# Tuning an antibody against a phage receptor-binding protein

The target is the head domain-containing receptor-binding protein from the tail baseplate of a Siphoviridae phage, and the binder is an antibody Fv.

Target sequence: MAKLKKITEGMANGCAAIDENFNALNDELSTSTSATLNIGNGLSIKFTKKGLGIVQAEFKGVLTAVKAGEEMRGSGSVWVSQNFCPPETISLAGHFAGGNDSFHIDIEPTGRVVWFGPVLSGSGATPRGTVLYFAK

Starting binder: VH: QVQLVQSGAEVKKPGSSVKVSCKASGYNFLDGTIHWVRQAPGQGLEWMGEIIPFDDKTDYNQRFKGRVTITADESTSTAYMELSSLRSEDTAVYYCARKLYMGGRTELIWGQGTLVTVSS VL: DIVMTQTPLSLSVTPGQPASISCRSSQSLEFDPGIYPLHWYLQKPGQSPQLLIYEASNRESGVPDRFSGSGSGTDFTLKISRVEAEDVGVYYCMQSLTTRLTFGQGTKLEIK

Predicted complex (target, then binder):
Amino acid sequence: MAKLKKITEGMANGCAAIDENFNALNDELSTSTSATLNIGNGLSIKFTKKGLGIVQAEFKGVLTAVKAGEEMRGSGSVWVSQNFCPPETISLAGHFAGGNDSFHIDIEPTGRVVWFGPVLSGSGATPRGTVLYFAK
Amino acid sequence: QVQLVQSGAEVKKPGSSVKVSCKASGYNFLDGTIHWVRQAPGQGLEWMGEIIPFDDKTDYNQRFKGRVTITADESTSTAYMELSSLRSEDTAVYYCARKLYMGGRTELIWGQGTLVTVSS
Amino acid sequence: DIVMTQTPLSLSVTPGQPASISCRSSQSLEFDPGIYPLHWYLQKPGQSPQLLIYEASNRESGVPDRFSGSGSGTDFTLKISRVEAEDVGVYYCMQSLTTRLTFGQGTKLEIK
């Protein structure tokens, strides 16, 4: 959130303070940060954080084996970076390419990710979809 | 329509290399995996390896480790299999196959096959 | 590697009679309770293999109901209740429990 100066009657440099507040709000609204993170089990997510703490998550990758309720892990995997983490555990829904099946994952405030899709016994399931949520 | 179109038949001398191409269409090339399987005349199917085009990770059958290289080119939606130090027993039909998980099943969509003949 | 062993390797059947093909794995194929990544393919002469049965017992769309799969653990069976002329070819079991796919040796089905 942009930090704004209090505007009071008779303050010194009031016009400058007002201009600084508008600039701070414009900067917040223009802010965009993005990262693609290796979540585990073949899942990657591209996170794009916009002003007001709105995060776009785009599912990428090709899944390997994973079981429902399992924390997503793997070589080079990371927890979701704190700047993309939700204030409370959220469920993000996605879809498999080539079919009508869906899944969800839970992202915890710590960045830990848990798989709540179907049990996958091998590689090839392809997670896709784009969702929005609010970060902390 | 998902389709895999392989390069044409090749005749090779022992000790040389062959590179077979597998051009994919009808789906996003980065979805799923590509496998290579060969079949010698009158014999069964032998898995050679796989590639995940999304991240270029490969896994090879130990029998071929050191002689087989599998690659993928996203820009052309094409996978390649190169087999080096060819021997007469490498004469076979070489297939590429796309593997995709679909609602509890593993679907392999096969290319038409490429005959590689290794002779003096 | 998981070794897949098919029996018989050759089968000659009178049209209209049943046929049964066995596939045995060198280790259990159970990934999760009730989930067996074991699949059956038919390769007709001059064609690429085509899927018949996935995950031991599920018939692929368009496959006649005379084909059925069963089994668990290390032992799996493909049955054809009434063999027809179009069923000629080589049948393979394949496991996908691991990334390294392995196939049975194949069972050649012929018409008497």
């Amino acid at each position: 959130m942009a930090k704004l100066k209090k505007i009071t009657e008779g303050m010194a440099n009031g016009c400058a303070a007002i201009d600084e507040n508008f600039n701070a709000l414009n900067d917040e609204l223009s802010t965009s940060t993005s990262a693609t993170l290796n979540i585990g089990n073949g899942l990657s997510i591209k996170f794009t954080k916009k002003g007001l703490g709105i995060v776009q998550a785009e599912f990428k990758g090709v899944l390997t084996a994973v079981k429902a309720g399992e924390e997503m892990r793997g070589s080079g995997s990371v927890w979701v970076s704190q700047n993309f983490c939700p204030p409370e555990t959220i469920s993000l829904a996605g879809h498999f390419a080539g079919g009508n099946d869906s899944f969800h994952i839970d992202i915890e405030p710590t960045g830990r990710v848990v798989w709540f899709g179907p049990v996958l016994s091998g590689s090839g399931a392809t997670p896709r979809g784009t969702v929005l949520y609010f970060a902390k | 329509q998902v389709q895999l179109v392989q390069s044409g038949a090749e005749v090779k001398k022992p000790g040389s290399s062959v590179k077979v191409s597998c051009k994919a269409s009808g789906y996003n090339f980065l979805d799923g995996t590509i496998h290579w399987v060969r079949q010698a005349p009158g014999q069964g199917l032998e898995w050679m390896g796989e590639i995940i085009p999304f991240d270029d990770k490969t896994d090879y059958n130990q029998r071929f480790k050191g002689r087989v290289t599998i690659t993928a080119d996203e820009s052309t939606s094409t996978a390649y299999m190169e087999l080096s130090s060819l021997r007469s027993e490498d004469t076979a039909v070489y297939y590429c196959a796309r593997k995709l998980y679909m609602g509890g099943r593993t679907e392999l969509i096969w290319g038409q096959g490429t005959l590689v003949t290794v002779s003096s | 590697d998981i070794v897949m062993t098919q029996t018989p390797l050759s089968l000659s059947v009178t049209p209209g009679q049943p046929a049964s093909i066995s596939c045995r794995s060198s280790q259990s194929l159970e990934f999760d309770p009730g989930i067996y990544p074991l699949h059956w393919y038919l390769q007709k002469p001059g064609q690429s293999p085509q899927l018949l049965i996935y995950e031991a017992s599920n018939r692929e769309s368009g496959v006649p109901d005379r084909f059925s799969g069963s089994g668990s653990g290390t032992d799996f069976t493909l049955k054809i209740s009434r063999v027809e002329a179009e069923d000629v070819g080589v049948y393979y079991c394949m496991q996908s429990l691991t990334t390294r796919l392995t196939f049975g040796q194949g069972t050649k089905l012929e018409i008497k």

The site is mostly loops: G61 and V62, K67, A97, G98 and D101, and a long stretch from P118 to R128. Strands contribute K60 and F96.

Binder residues carry H: or L: for the heavy or light chain, and target residues have no prefix. Numbering is sequential along each chain. All structures and effects here are computed, not measured by experiment. Each round modifies the baseline, meaning the best design so far.

## Round 1: H:D56G/H:L100D

These substitutions remove an acid from CDR-H2 and add one to CDR-H3. The starting binder has no reliable placement on the target, so the old contacts are unknown.

In this model, the pair appears to leave the binder worse at binding. The variant cannot be placed reliably either, so no contacts explain the drop.

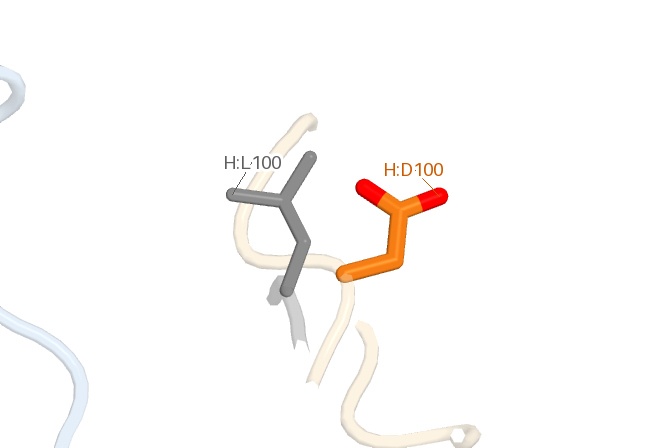
H:L100D, with the old binder overlaid on the new pose and no target residue near enough to draw; close-ups show old side chains in gray, new ones in orange and target residues in blue. Here and below, any dashes link polar atoms that lie close in one sampled model; a bond that most other predictions lack is treated as absent in the text.

## Round 2: H:K99E/H:L100I/H:M102V

Again without known starting contacts, CDR-H3 takes a charge reversal and two β-branched side chains.

Together they yield a much tighter predicted binder, which becomes the baseline. H:E99 rests against S123 and hydrogen-bonds to it. H:I100 grazes A97, G124 and T126, while H:V102 brushes G98, G99 and D101. The branched residues may help shape the loop, but no single substitution can take the credit.

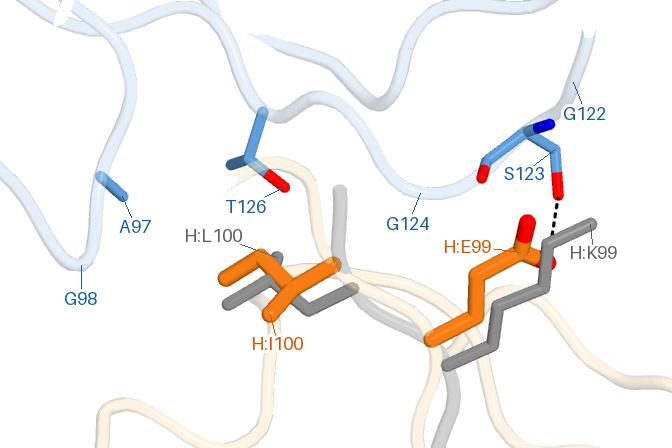
H:K99E and H:L100I with A97, G98, S123, G124 and T126.

## Round 3: H:D31T/L:E55N

H:D31 forms a salt bridge with R128 and lies against A97 and T126. L:E55 only just reaches S121.

With both acids neutralized, the binder is a far weaker predicted hit than the baseline, and its placement becomes uncertain. Threonine cannot pair charges with R128, a plausible cause.

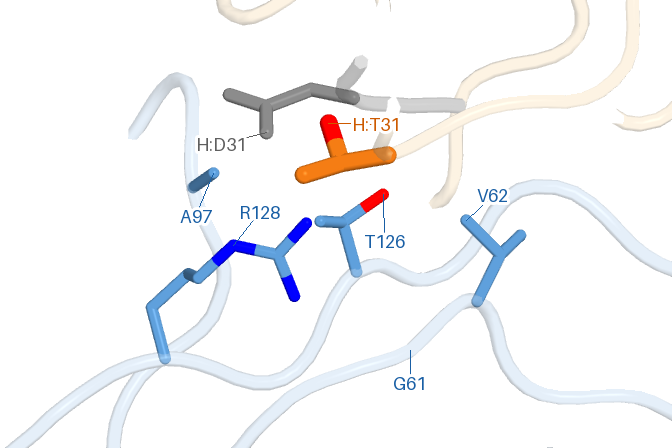
H:D31T overlaid on the baseline pose, with V62, A97, T126 and R128.

## Round 4: H:D31S/H:G104N/L:E55N

The same acids change, now along with H:G104, whose backbone hydrogen-bonds to D101.

The model suggests that this trio leaves the binder much worse at binding, with no dependable pose. Serine also lacks the charge for R128, and asparagine may disfavor a backbone shape that glycine allows.

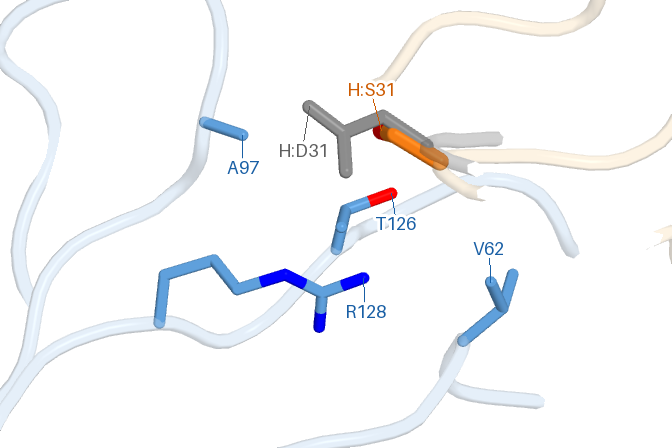
H:D31S overlaid on the baseline pose, with V62, A97, T126 and R128.

## Round 5: H:T33P/H:T106H/L:D32M

H:T33 hydrogen-bonds to S123, which H:T106 skims. L:D32 sits against K67 and V119.

The substitutions yield a far looser predicted binder whose contacts cannot be trusted. Proline has neither threonine's hydroxyl nor a backbone NH, and methionine removes a negative charge near K67. Either could matter.

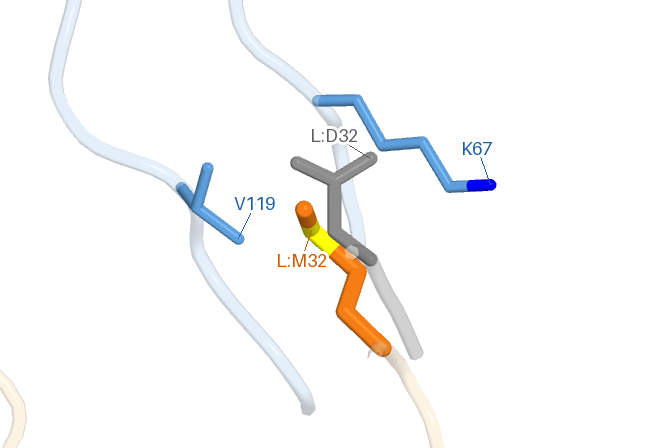
L:D32M with K67 and V119.

## Round 6: H:E99L/H:V102I/H:G103R

H:E99 hydrogen-bonds to S123, H:V102 lightly contacts the G98 loop, and the H:G103 backbone bonds to D101.

This variant is computed to be a much weaker hit, without a clear binding mode. Leucine's side chain cannot hydrogen-bond, and arginine may crowd the turn beside D101 despite its complementary charge.

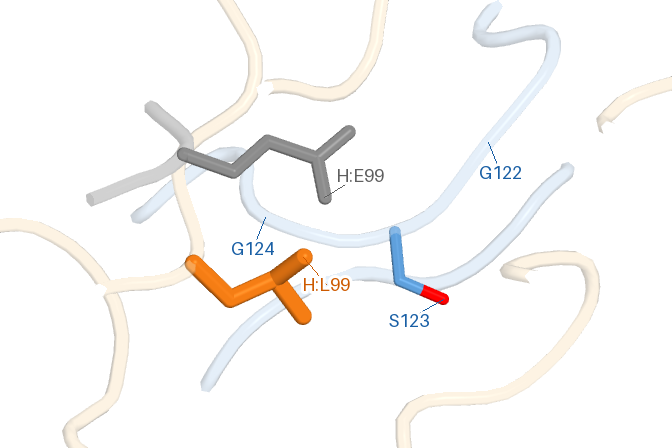
H:E99L with G122, S123 and G124.

## Round 7: H:E99L/H:I100L/L:P37L

Leucine replaces the S123 partner H:E99, the lightly engaged H:I100, and L:P37, which leans on S121.

Modelled binding appears far worse, and no convincing pose emerges. Besides losing a polar group at H:99, the binder may miss proline's stiffening of CDR-L1.

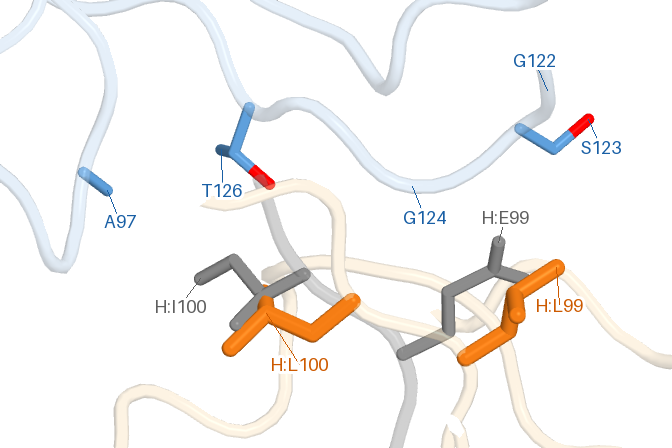
H:E99L and H:I100L with A97, G122, S123, G124 and T126.

## Round 8: H:D31S/H:I52V

H:D31 pairs with R128, and H:I52 in CDR-H2 makes hydrophobic contact with V62.

Shortening both yields a much looser binder in the prediction, with no secure placement. Every variant lacking H:D31 has fared badly, which points to the salt bridge, though valine may also fall short of V62.

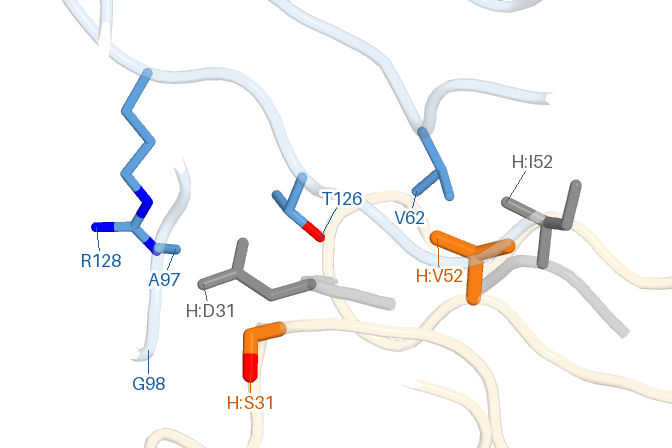
H:D31S and H:I52V with V62, A97, T126 and R128.

## Round 9: H:E99L/H:G103N/L:P37V

The outgoing residues contact S123, D101 and S121, respectively.

The result is a far weaker predicted hit that the model cannot position confidently. H:E99L is a recurring suspect, but it always accompanies the loss of a glycine or proline, so loop shape could equally be responsible.

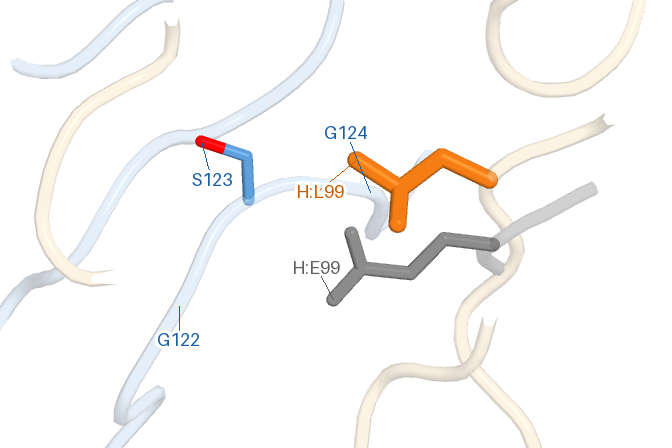
H:E99L alongside G122, S123 and G124.

## Round 10: H:Y101D/L:D32L

H:Y101 nestles among F96, D101, P118, L120 and A125, while L:D32 meets K67 and V119.

In this model, the pair leaves binding much worse and the interface undefined. Aspartate probably covers this largely hydrophobic patch poorly and may repel the target's D101.

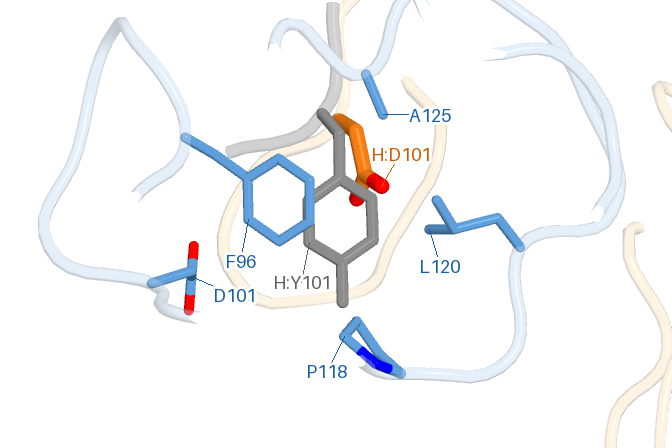
H:Y101D overlaid on the baseline pose, with F96, D101, P118, L120 and A125.

## Round 11: H:Y101P/L:I35T

The same tyrosine changes together with L:I35, which has a glancing contact with V119.

This yields a far looser predicted binder, again without a reliable pose. Proline adds no charge, so the missing aromatic ring is a likely common thread with round 10.

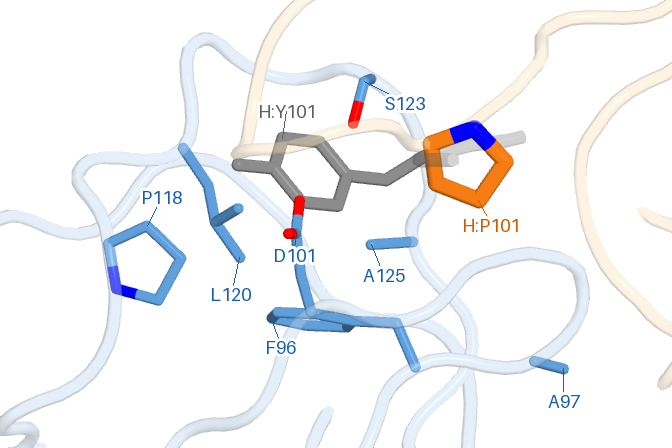
H:Y101P with F96, D101, P118, L120 and A125.

## Round 12: H:F54M/L:S96D

H:F54 lies across K60 and G61. L:S96, in CDR-L3, sits at the edge of S121 and G122.

The variant is expected to be a much weaker hit, and its position is unresolved. Methionine may be a poor stand-in for a flat ring, or the new aspartate may be costly to bury.

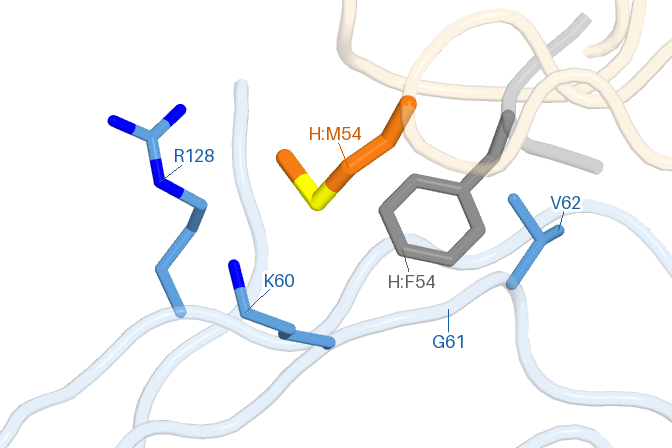
H:F54M with K60, G61, V62 and R128.

## Round 13: H:V102R/L:S96Y

Both old residues make only faint contact, H:V102 with G98, G99 and D101, and L:S96 with S121 and G122.

In this model, the pair appears to improve binding, and it becomes the baseline. H:R102 settles against G98, and the L:Y96 backbone hydrogen-bonds to S121 and the G122 backbone. H:E99 gives up a hydrogen bond to S123 but is still bonded to that residue's backbone. Larger side chains may seat both loops more snugly, though their separate contributions are unknown.

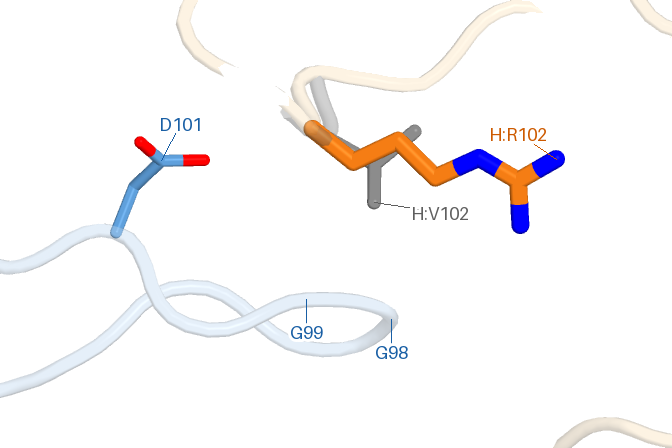
H:V102R with G98, G99 and D101.

## Round 14: H:E99K/L:F31L

H:E99, resting on S123 and bonded to its backbone, reverts to lysine. L:F31 covers A65 to K67 and V119 to S121, and its backbone hydrogen-bonds to K67.

The substitutions yield a tighter predicted binder and are carried forward. H:K99 keeps the bond to the S123 backbone. L:L31 retains the K67 bond and the packing on V119 to S121. Elsewhere, H:E50 gains a hydrogen bond to S123 and H:R102 gains one to the G98 backbone. H:T33 trades its S123 bond for packing, and L:Y96 loses its bond to G122.

The gain may reflect a small resettling of the interface. Opposite charges both serve at H:99, suggesting that hydrogen bonding matters more there than the sign of the charge.

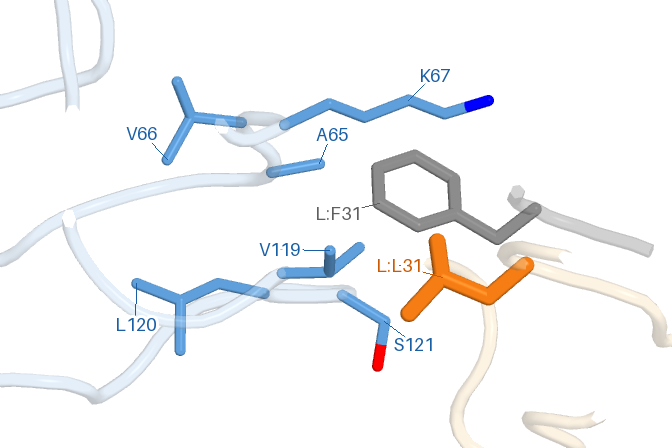
L:F31L with A65, V66, K67, V119, L120 and S121.

## Round 15: H:R102I/L:D32Y

H:R102 lies against G98 and hydrogen-bonds to its backbone, while L:D32 contacts V119.

This binder is a weaker predicted hit, so the baseline stands. H:I102 still meets G98 and L:Y32 still meets V119, but arginine's hydrogen bond is gone. That loss is a likely cause, although the tyrosine may contribute.

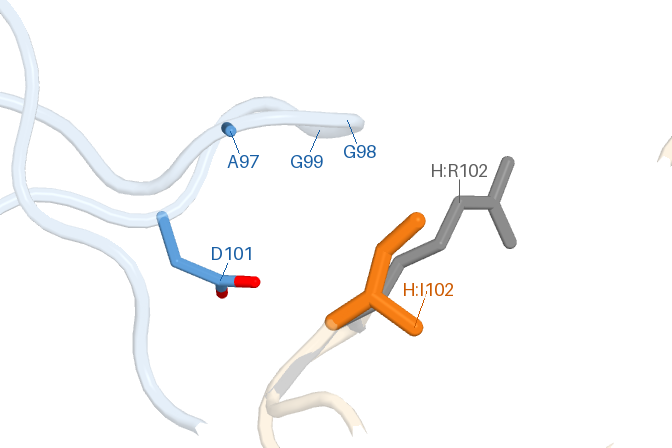
H:R102I with A97, G98, G99 and D101.

## What this target wants

The best design comes from round 14 and differs from the start by H:L100I/H:M102R/L:F31L/L:S96Y. It has a confidently modelled interface and is predicted to bind far better than the starting binder.

Final binder: VH: QVQLVQSGAEVKKPGSSVKVSCKASGYNFLDGTIHWVRQAPGQGLEWMGEIIPFDDKTDYNQRFKGRVTITADESTSTAYMELSSLRSEDTAVYYCARKIYRGGRTELIWGQGTLVTVSS VL: DIVMTQTPLSLSVTPGQPASISCRSSQSLELDPGIYPLHWYLQKPGQSPQLLIYEASNRESGVPDRFSGSGSGTDFTLKISRVEAEDVGVYYCMQYLTTRLTFGQGTKLEIK

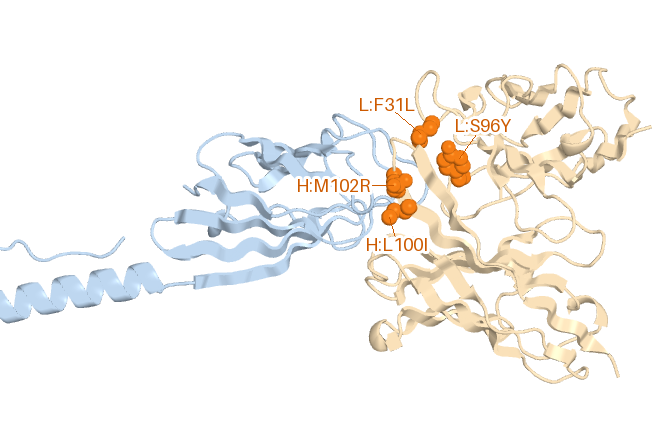
The final complex, with the target in pale blue, the binder in pale orange and side chains that differ from the start as orange spheres.

No substitution was tested alone, so the preferences at each position are inferences. On the heavy chain, the predictions favor an acid at H:31 facing R128 and an aromatic ring at H:101 among F96, P118 and L120. They also favor long, hydrogen-bonding side chains: lysine or glutamate at H:99 for S123, and arginine at H:102 for G98. Glycines at H:103 and H:104 offer their backbones to D101, while H:I52 and H:F54 supply hydrophobic cover for K60 to V62.

On the light chain, the predictions favor leucine at L:31, proline at L:37 and tyrosine at L:96, arranged along V119 to S121.

They argue against neutralizing H:D31, removing the ring at H:101, placing leucine at H:99, enlarging H:G103 or H:G104, and exchanging L:D32 for a bulky, uncharged side chain.